# Nanobody design against a Chloroflexota ABM domain-containing protein

Target: MIVVAAKLKAVEGKGDELEKEFRKLAPKVLKDPGAIIYVVHRKVDAPNEFLVYEKYESGEALKFHGSTEHFREFSKAIATLLDGRPEVGIYNELT

Starting nanobody binder, numbered sequentially: EVQLVESGGGLVQAGGSLRLSCVASGIPELSFYMAWYRQPPGNERDWVATILGGLTTYADSVKGRFTVSRDNAKNTLYLQMNSLEPEDTATYYCWDFLDQIWGQGTLVTVSS

This is the structural model for those sequences.
Amino acid sequence: MIVVAAKLKAVEGKGDELEKEFRKLAPKVLKDPGAIIYVVHRKVDAPNEFLVYEKYESGEALKFHGSTEHFREFSKAIATLLDGRPEVGIYNELT
Amino acid sequence: EVQLVESGGGLVQAGGSLRLSCVASGIPELSFYMAWYRQPPGNERDWVATILGGLTTYADSVKGRFTVSRDNAKNTLYLQMNSLEPEDTATYYCWDFLDQIWGQGTLVTVSS
Repeated sequence: MIVVAAKLKAVEGKGDELEKEFRKLAPKVLKDPGAIIYVVHRKVDAPNEFLVYEKYESGEALKFHGSTEHFREFSKAIATLLDGRPEVGIYNELT
Repeated sequence: EVQLVESGGGLVQAGGSLRLSCVASGIPELSFYMAWYRQPPGNERDWVATILGGLTTYADSVKGRFTVSRDNAKNTLYLQMNSLEPEDTATYYCWDFLDQIWGQGTLVTVSS
């Protein structure tokens, strides 16, 4: 199991727009082969900050997700919404 | 086996341009998450630019001067560097996030 945690920060005033893009993406990711979890969170006291928690069956499933048209379209759409680069980490599930 | 090889470094005058290449082998296409880093002499490795699917992002020090791009047909990631400054002198590395591998690096020296 491959877990991905991603933190994204929207430009001031663009948090709602970023949320809309995530709401379009998430159902599509869950149809990708080997995608188990894809949940998007908005930080409680910092509404421009987002946490994405993702789980995939394997590294190949994660690579497939990254090759999809819906991911490519999403990443283009959010280019003007982001303040800085996404912080992305890969994790082994311990429990 | 996945390997990354950087090239295109060299000596260039301040204000000049270079294009770096990072060729990937052992995979059918570039990873969707690639980055450029640089290590100035005697310093830590610094982030330069990221390409994540269709998203490109840049460090503030290079924004507007550097452009990351990819050519999937050639399995190649590019870094176009314009308006080079002596502070850009470093060994430049490409990085594949998904495979967790670095290239060997290519040296860029910018003279005043």

All structures and outcomes here are computed predictions, and none has been confirmed by experiment.

## 1. p.Thr57Phe

Problem: Binder Thr57, in CDR2, rests against target Arg85. Does p.Thr57Phe reduce predicted affinity?

Solution: No, it raises it, and this becomes the working design. The ring spans target Gly84, Arg85 and Pro86, probably covering more of that loop. Nearby, binder Leu55 trades target Pro86 for Ile78, and binder Leu52 leaves target Phe71.

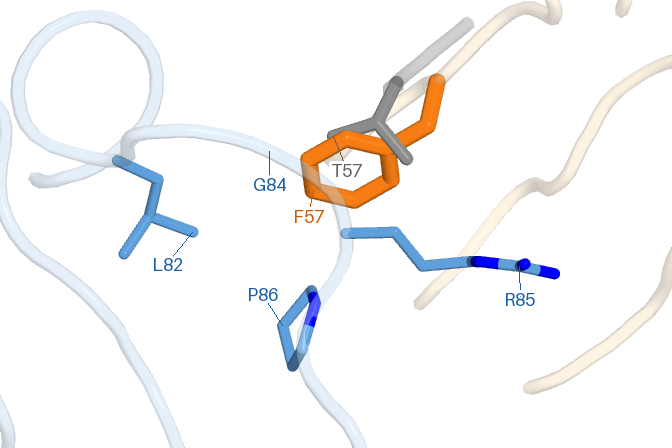
p.Thr57Phe beside target Leu82, Gly84, Arg85 and Pro86, with the old side chain gray, the new orange and target residues blue. Throughout, dashed lines are the polar contacts of just the one model drawn; the text counts only contacts that most of the models share.

## 2. p.Leu55Trp

Problem: Binder Leu55, in CDR2, lies on the target helix at Ser75, Ile78 and Ala79. Might p.Leu55Trp be expected to bind more poorly?

Solution: Yes, much poorer binding is expected, so Leu55 stays. No reliable binding arrangement emerges; the indole may be too bulky here.

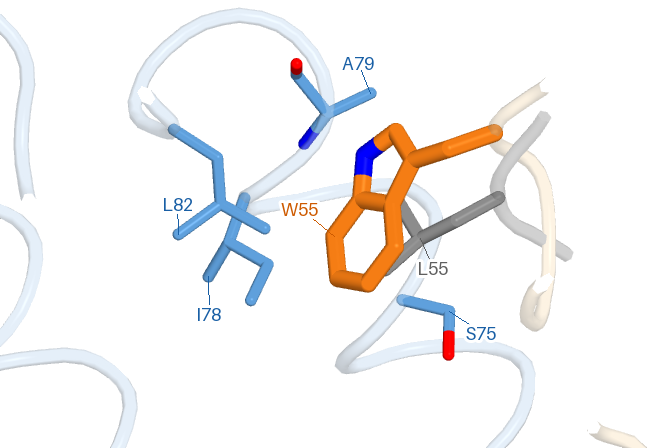
p.Leu55Trp with target Ser75, Ile78, Ala79 and Leu82.

## 3. p.Leu98Val

Problem: Binder Leu98, in CDR3, touches target Leu62 and Lys63. Tell me whether p.Leu98Val gains or loses predicted affinity.

Solution: It gains, and joins the working design. Valine keeps both contacts, while binder Gln100 reaches target Ile90. The shorter side chain may let CDR3 settle closer.

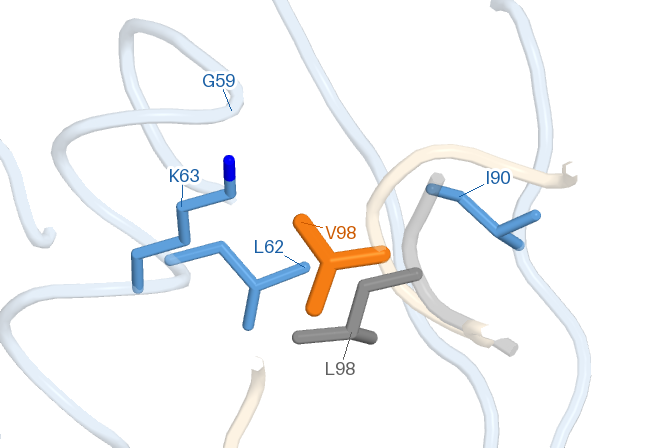
p.Leu98Val with target Gly59, Leu62, Lys63 and Ile90.

## 4. p.Phe32Asn/p.Phe57Gln

Problem: Binder Phe32, in CDR1, meets target Leu62, Gly66 and Phe71; binder Phe57 covers target Leu82 and Gly84 through Pro86. Does p.Phe32Asn/p.Phe57Gln reduce modelled affinity?

Solution: Yes, sharply, and both phenylalanines stay. The complex cannot be modelled with confidence. Polar amides probably replace the rings' packing poorly, though neither mutation can be blamed individually.

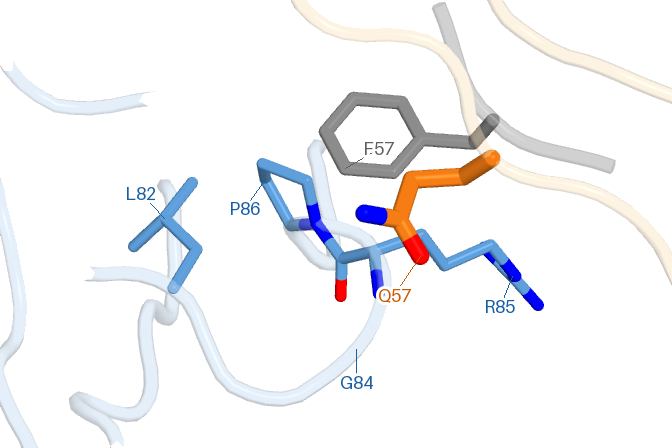
p.Phe57Gln with target Leu82, Gly84, Arg85 and Pro86.

## 5. p.Phe32Ile/p.Gly54Ala

Problem: Binder Phe32 contacts target Leu62, Gly66 and Phe71, and binder Gly54, in CDR2, hydrogen-bonds through its backbone to target Ser75. Might p.Phe32Ile/p.Gly54Ala be expected to bind more poorly?

Solution: No; binding should be similar, and the working design stands. Isoleucine loses target Leu62, while alanine keeps the hydrogen bond and touches target Ser75 and Lys76. These effects may cancel.

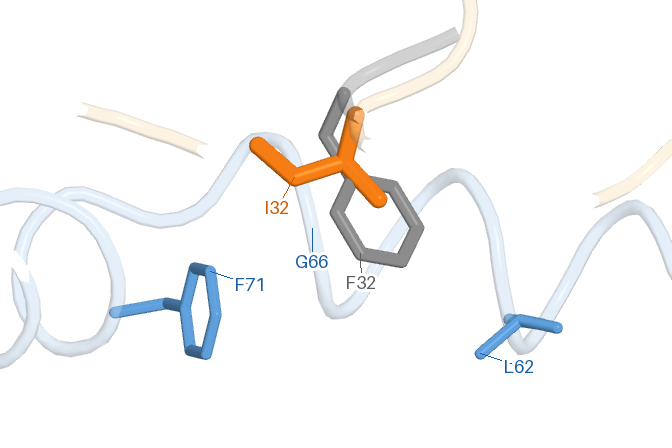
p.Phe32Ile with target Leu62, Gly66 and Phe71.

## 6. p.Phe57His

Problem: Binder Phe57 lies across target Leu82, Gly84, Arg85 and Pro86. Does p.Phe57His gain or lose predicted affinity?

Solution: It loses, so Phe57 remains. Histidine hydrogen-bonds to the target's Gly84 backbone but gives up Leu82 and Pro86. Broad nonpolar coverage seems worth more than that bond.

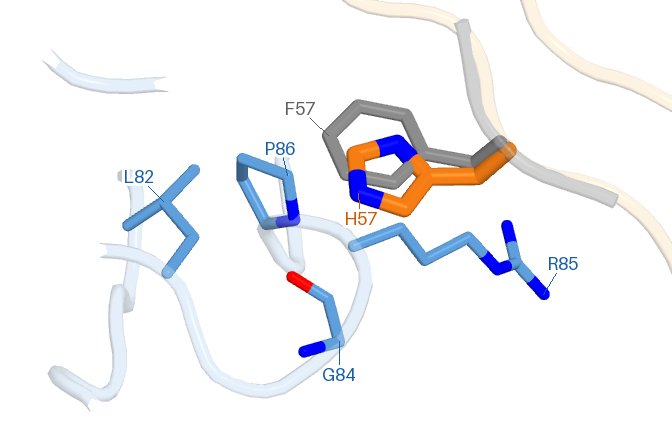
p.Phe57His with target Leu82, Gly84, Arg85 and Pro86.

## 7. p.Asp99Ser

Problem: Binder Asp99, in CDR3, forms a salt bridge with target Lys63. Does p.Asp99Ser reduce computed affinity?

Solution: No, it leaves it about as is, and Asp99 is retained. Serine finds no lasting partner, but binder Ile27, Leu52 and Phe97 pick up target Lys63, Phe71 and Val4, respectively. Either these compensate or the bridge contributes little.

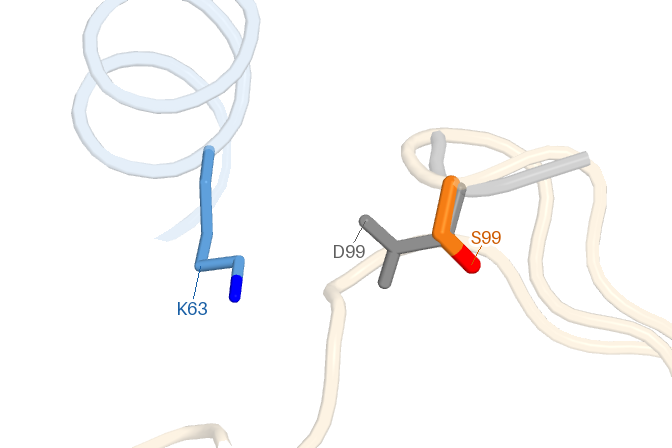
p.Asp99Ser with target Lys63.

## 8. p.Leu52Phe/p.Phe97Leu

Problem: Binder Leu52, in CDR2, only grazes target Phe71, Ser75 and Pro86; binder Phe97, in CDR3, sits on the target strand from Val88 to Ile90. Might p.Leu52Phe/p.Phe97Leu be expected to bind more poorly?

Solution: No; it should bind better, and both mutations enter the working design. Phe52 packs against target Phe71 and Pro86, while Leu97 keeps target Val88 and Ile90. Binder Tyr33 gains packing and a hydrogen bond to the target's Pro86 backbone, and binder Thr50 meets target Arg85, although binder Gly54 loses its hydrogen bond. Redistributing bulk may improve the fit, but the credit cannot be divided.

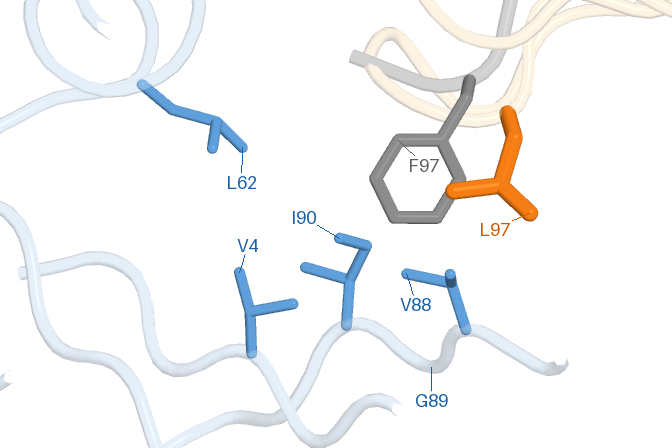
p.Phe97Leu with target Val4, Leu62, Val88, Gly89 and Ile90.

## 9. p.Phe32Tyr

Problem: Binder Phe32 nestles against target Leu62, Gly66 and Phe71. Tell me whether p.Phe32Tyr gains or loses predicted affinity.

Solution: Neither; it is essentially unchanged, and Phe32 stays. Tyrosine keeps the same partners, suggesting that the ring does the work and the hydroxyl adds little.

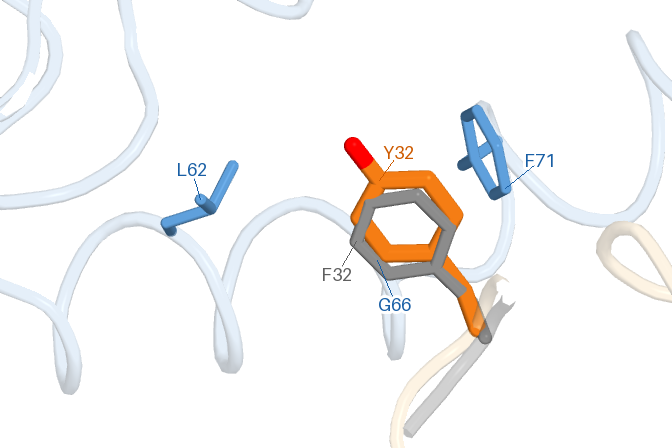
p.Phe32Tyr with target Leu62, Gly66 and Phe71.

## 10. p.Phe32Tyr/p.Leu97Trp

Problem: Binder Phe32 touches target Leu62, Gly66 and Phe71, and binder Leu97 touches target Val88 and Ile90. Does p.Phe32Tyr/p.Leu97Trp reduce modelled affinity?

Solution: Yes, so neither mutation is kept. Tyrosine preserves its contacts, and tryptophan adds target Val4 and Gly89. Since Tyr32 alone is neutral, tryptophan is the likely cause, perhaps through crowding; the contacts themselves do not explain the loss.

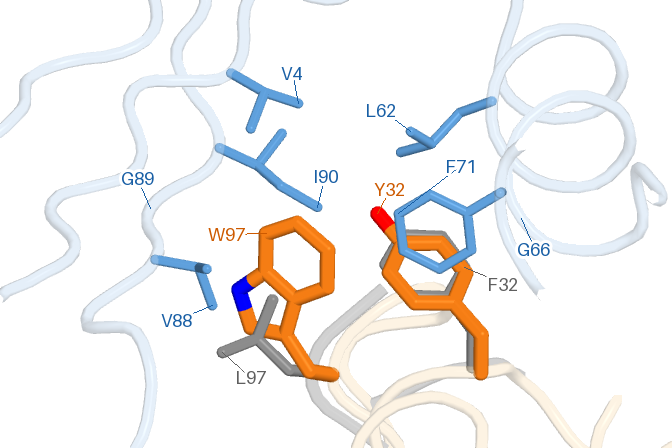
p.Phe32Tyr/p.Leu97Trp with target Val4, Leu62, Gly66, Phe71, Val88, Gly89 and Ile90.

## 11. p.Leu55Thr

Problem: Binder Leu55 leans on target Ser75, Ile78 and Ala79. Might p.Leu55Thr be expected to bind more poorly?

Solution: No; it should bind better, and becomes the working design. Threonine touches only target Ser75, which now also meets binder Phe52 and regains its hydrogen bond with binder Gly54. A smaller residue may let CDR2 approach the helix, consistent with tryptophan's poor showing here.

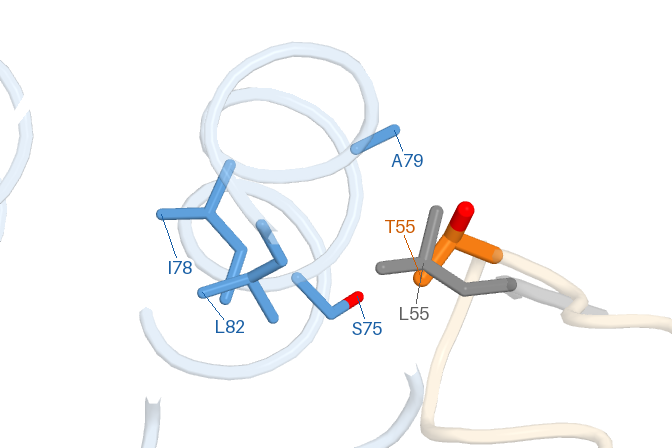
p.Leu55Thr with target Ser75, Ile78, Ala79 and Leu82.

## 12. p.Tyr33Lys/p.Thr50Ile

Problem: Binder Tyr33, in CDR1, contacts target Pro86 and Val88 and hydrogen-bonds to the Pro86 backbone; binder Thr50, in CDR2, touches target Arg85. Does p.Tyr33Lys/p.Thr50Ile gain or lose predicted affinity?

Solution: It loses heavily and is discarded, with no dependable model of the complex. Removing the ring and adding positive charge near target Arg85 could be responsible, but isoleucine may contribute too.

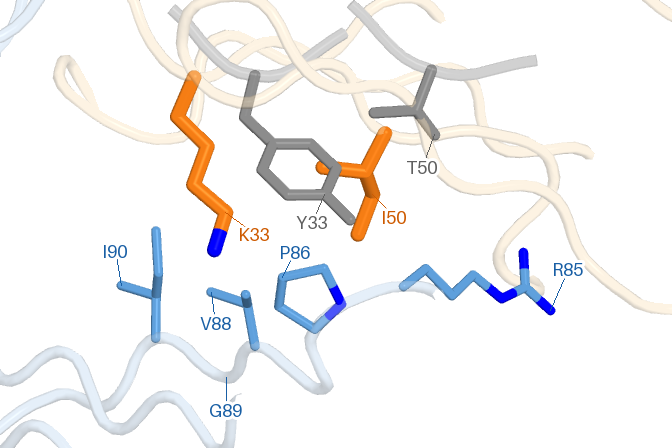
p.Tyr33Lys/p.Thr50Ile with target Arg85, Pro86, Val88, Gly89 and Ile90.

## 13. p.Gly53Val

Problem: Binder Gly53, in CDR2, makes only glancing contact with target Phe71, Arg72 and Ser75. Does p.Gly53Val reduce computed affinity?

Solution: No, it makes little difference, and Gly53 stays. Valine packs against all three, but binder Gly54 and Thr55 lose their hold on target Ser75, apparently offsetting the gain.

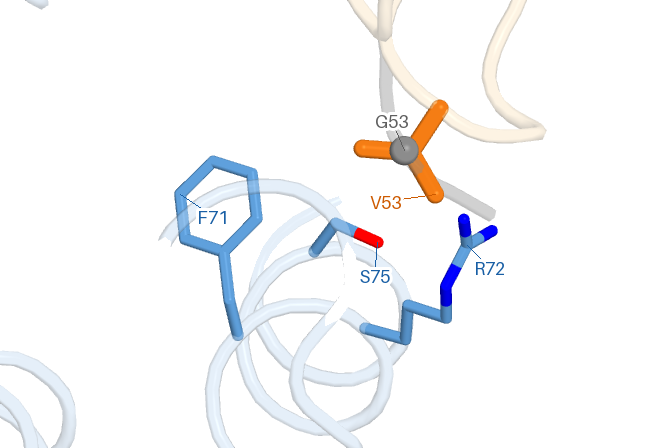
p.Gly53Val with target Phe71, Arg72 and Ser75.

## 14. p.Thr50Phe/p.Gly54Gln

Problem: Binder Thr50 adjoins target Arg85, and binder Gly54's backbone hydrogen-bonds to target Ser75. Might p.Thr50Phe/p.Gly54Gln be expected to bind more poorly?

Solution: Yes, poorer binding is expected, and the working design stands. Phenylalanine still touches target Arg85; glutamine keeps the bond and adds target Arg72 and Lys76. Binder Thr55 swaps packing on target Ser75 for a hydrogen bond to its backbone. These contacts neither explain the decline nor single out one mutation.

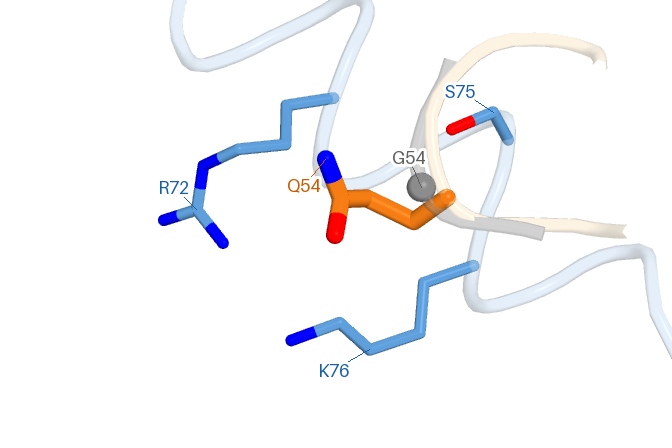
p.Gly54Gln with target Arg72, Ser75 and Lys76.

## 15. p.Phe32Leu

Problem: Binder Phe32 spans target Leu62, Gly66 and Phe71. Tell me whether p.Phe32Leu gains or loses predicted affinity.

Solution: It loses, so Phe32 remains. Leucine retains only target Phe71, and binder Phe52, Gly54 and Thr55 all release target Ser75. A ring seems to cover this patch more fully, though isoleucine is tolerated alongside p.Gly54Ala in variant 5.

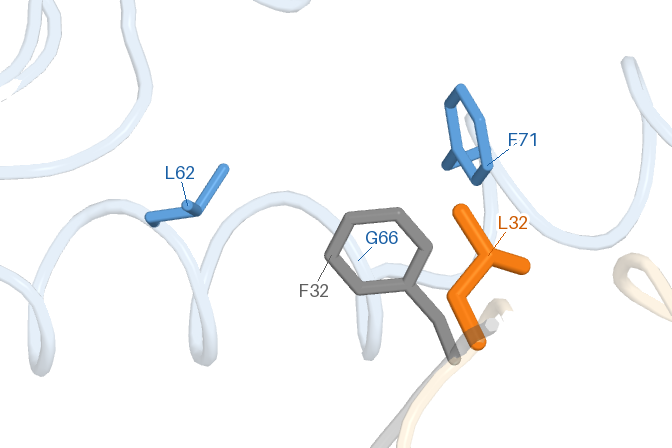
p.Phe32Leu with target Leu62, Gly66 and Phe71.

## 16. p.Phe52Met/p.Gly53Tyr

Problem: Binder Phe52 packs against target Phe71, Ser75 and Pro86, while binder Gly53 skims target Phe71, Arg72 and Ser75. Does p.Phe52Met/p.Gly53Tyr reduce predicted affinity?

Solution: Yes, greatly, and neither mutation is kept. Methionine holds only target Pro86. Tyrosine presses on target Phe71, Arg72 and Ser75 and hydrogen-bonds to the Gly66 backbone. Meanwhile, binder Phe32 loses target Leu62, binder Tyr33 loses packing on target Pro86, and binder Gly54 loses its hydrogen bond. Together, the mutations may unseat both CDR1 and CDR2.

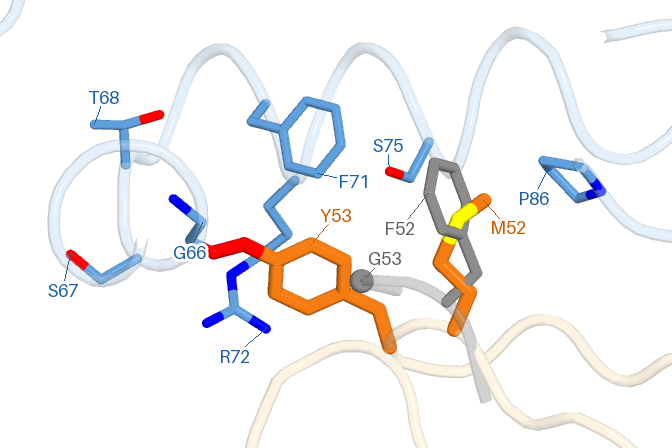
p.Phe52Met/p.Gly53Tyr with target Gly66, Ser67, Thr68, Phe71, Arg72, Ser75 and Pro86.

## The final design

The best design is variant 11, carrying p.Leu52Phe/p.Leu55Thr/p.Thr57Phe/p.Phe97Leu/p.Leu98Val. Its interface is confidently modelled, and it is predicted to bind far better than the starting nanobody.

Final sequence: EVQLVESGGGLVQAGGSLRLSCVASGIPELSFYMAWYRQPPGNERDWVATIFGGTTFYADSVKGRFTVSRDNAKNTLYLQMNSLEPEDTATYYCWDLVDQIWGQGTLVTVSS

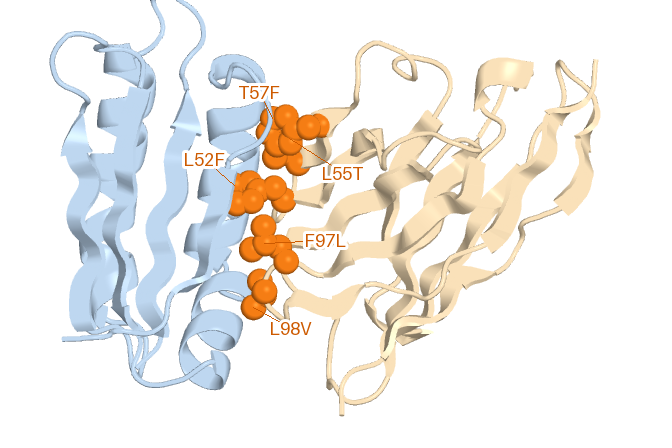
The final complex, with the target pale blue, the binder pale orange and side chains that differ from the start as orange spheres.

## What this target wants

The predictions favor aromatic rings at the heart of the interface: Phe or Tyr at binder 32 over target Leu62, Gly66 and Phe71, and Phe at binder 57 along the target's Leu82 to Pro86 loop. Binder Phe52 bridges target Phe71 and Pro86, and binder Tyr33 engages target Pro86 and Val88, though neither is tested alone. Binder Trp47 and Thr50 add packing on target Arg85.

Elsewhere they favor compact residues: Gly54 and Thr55 of the binder at target Ser75, binder Leu97 on target Val88 and Ile90, and binder Val98 beside target Leu62 and Lys63. Binder 53 tolerates valine, and binder Asp99's salt bridge appears dispensable.

They disfavor tryptophan at binder 55 and probably 97, histidine at 57, and leucine at 32. Pairs that replace an interface ring with an amide, lysine or methionine also fare poorly. Extra contacts alone do not ensure better predicted binding, so check what each mutation costs its neighbors.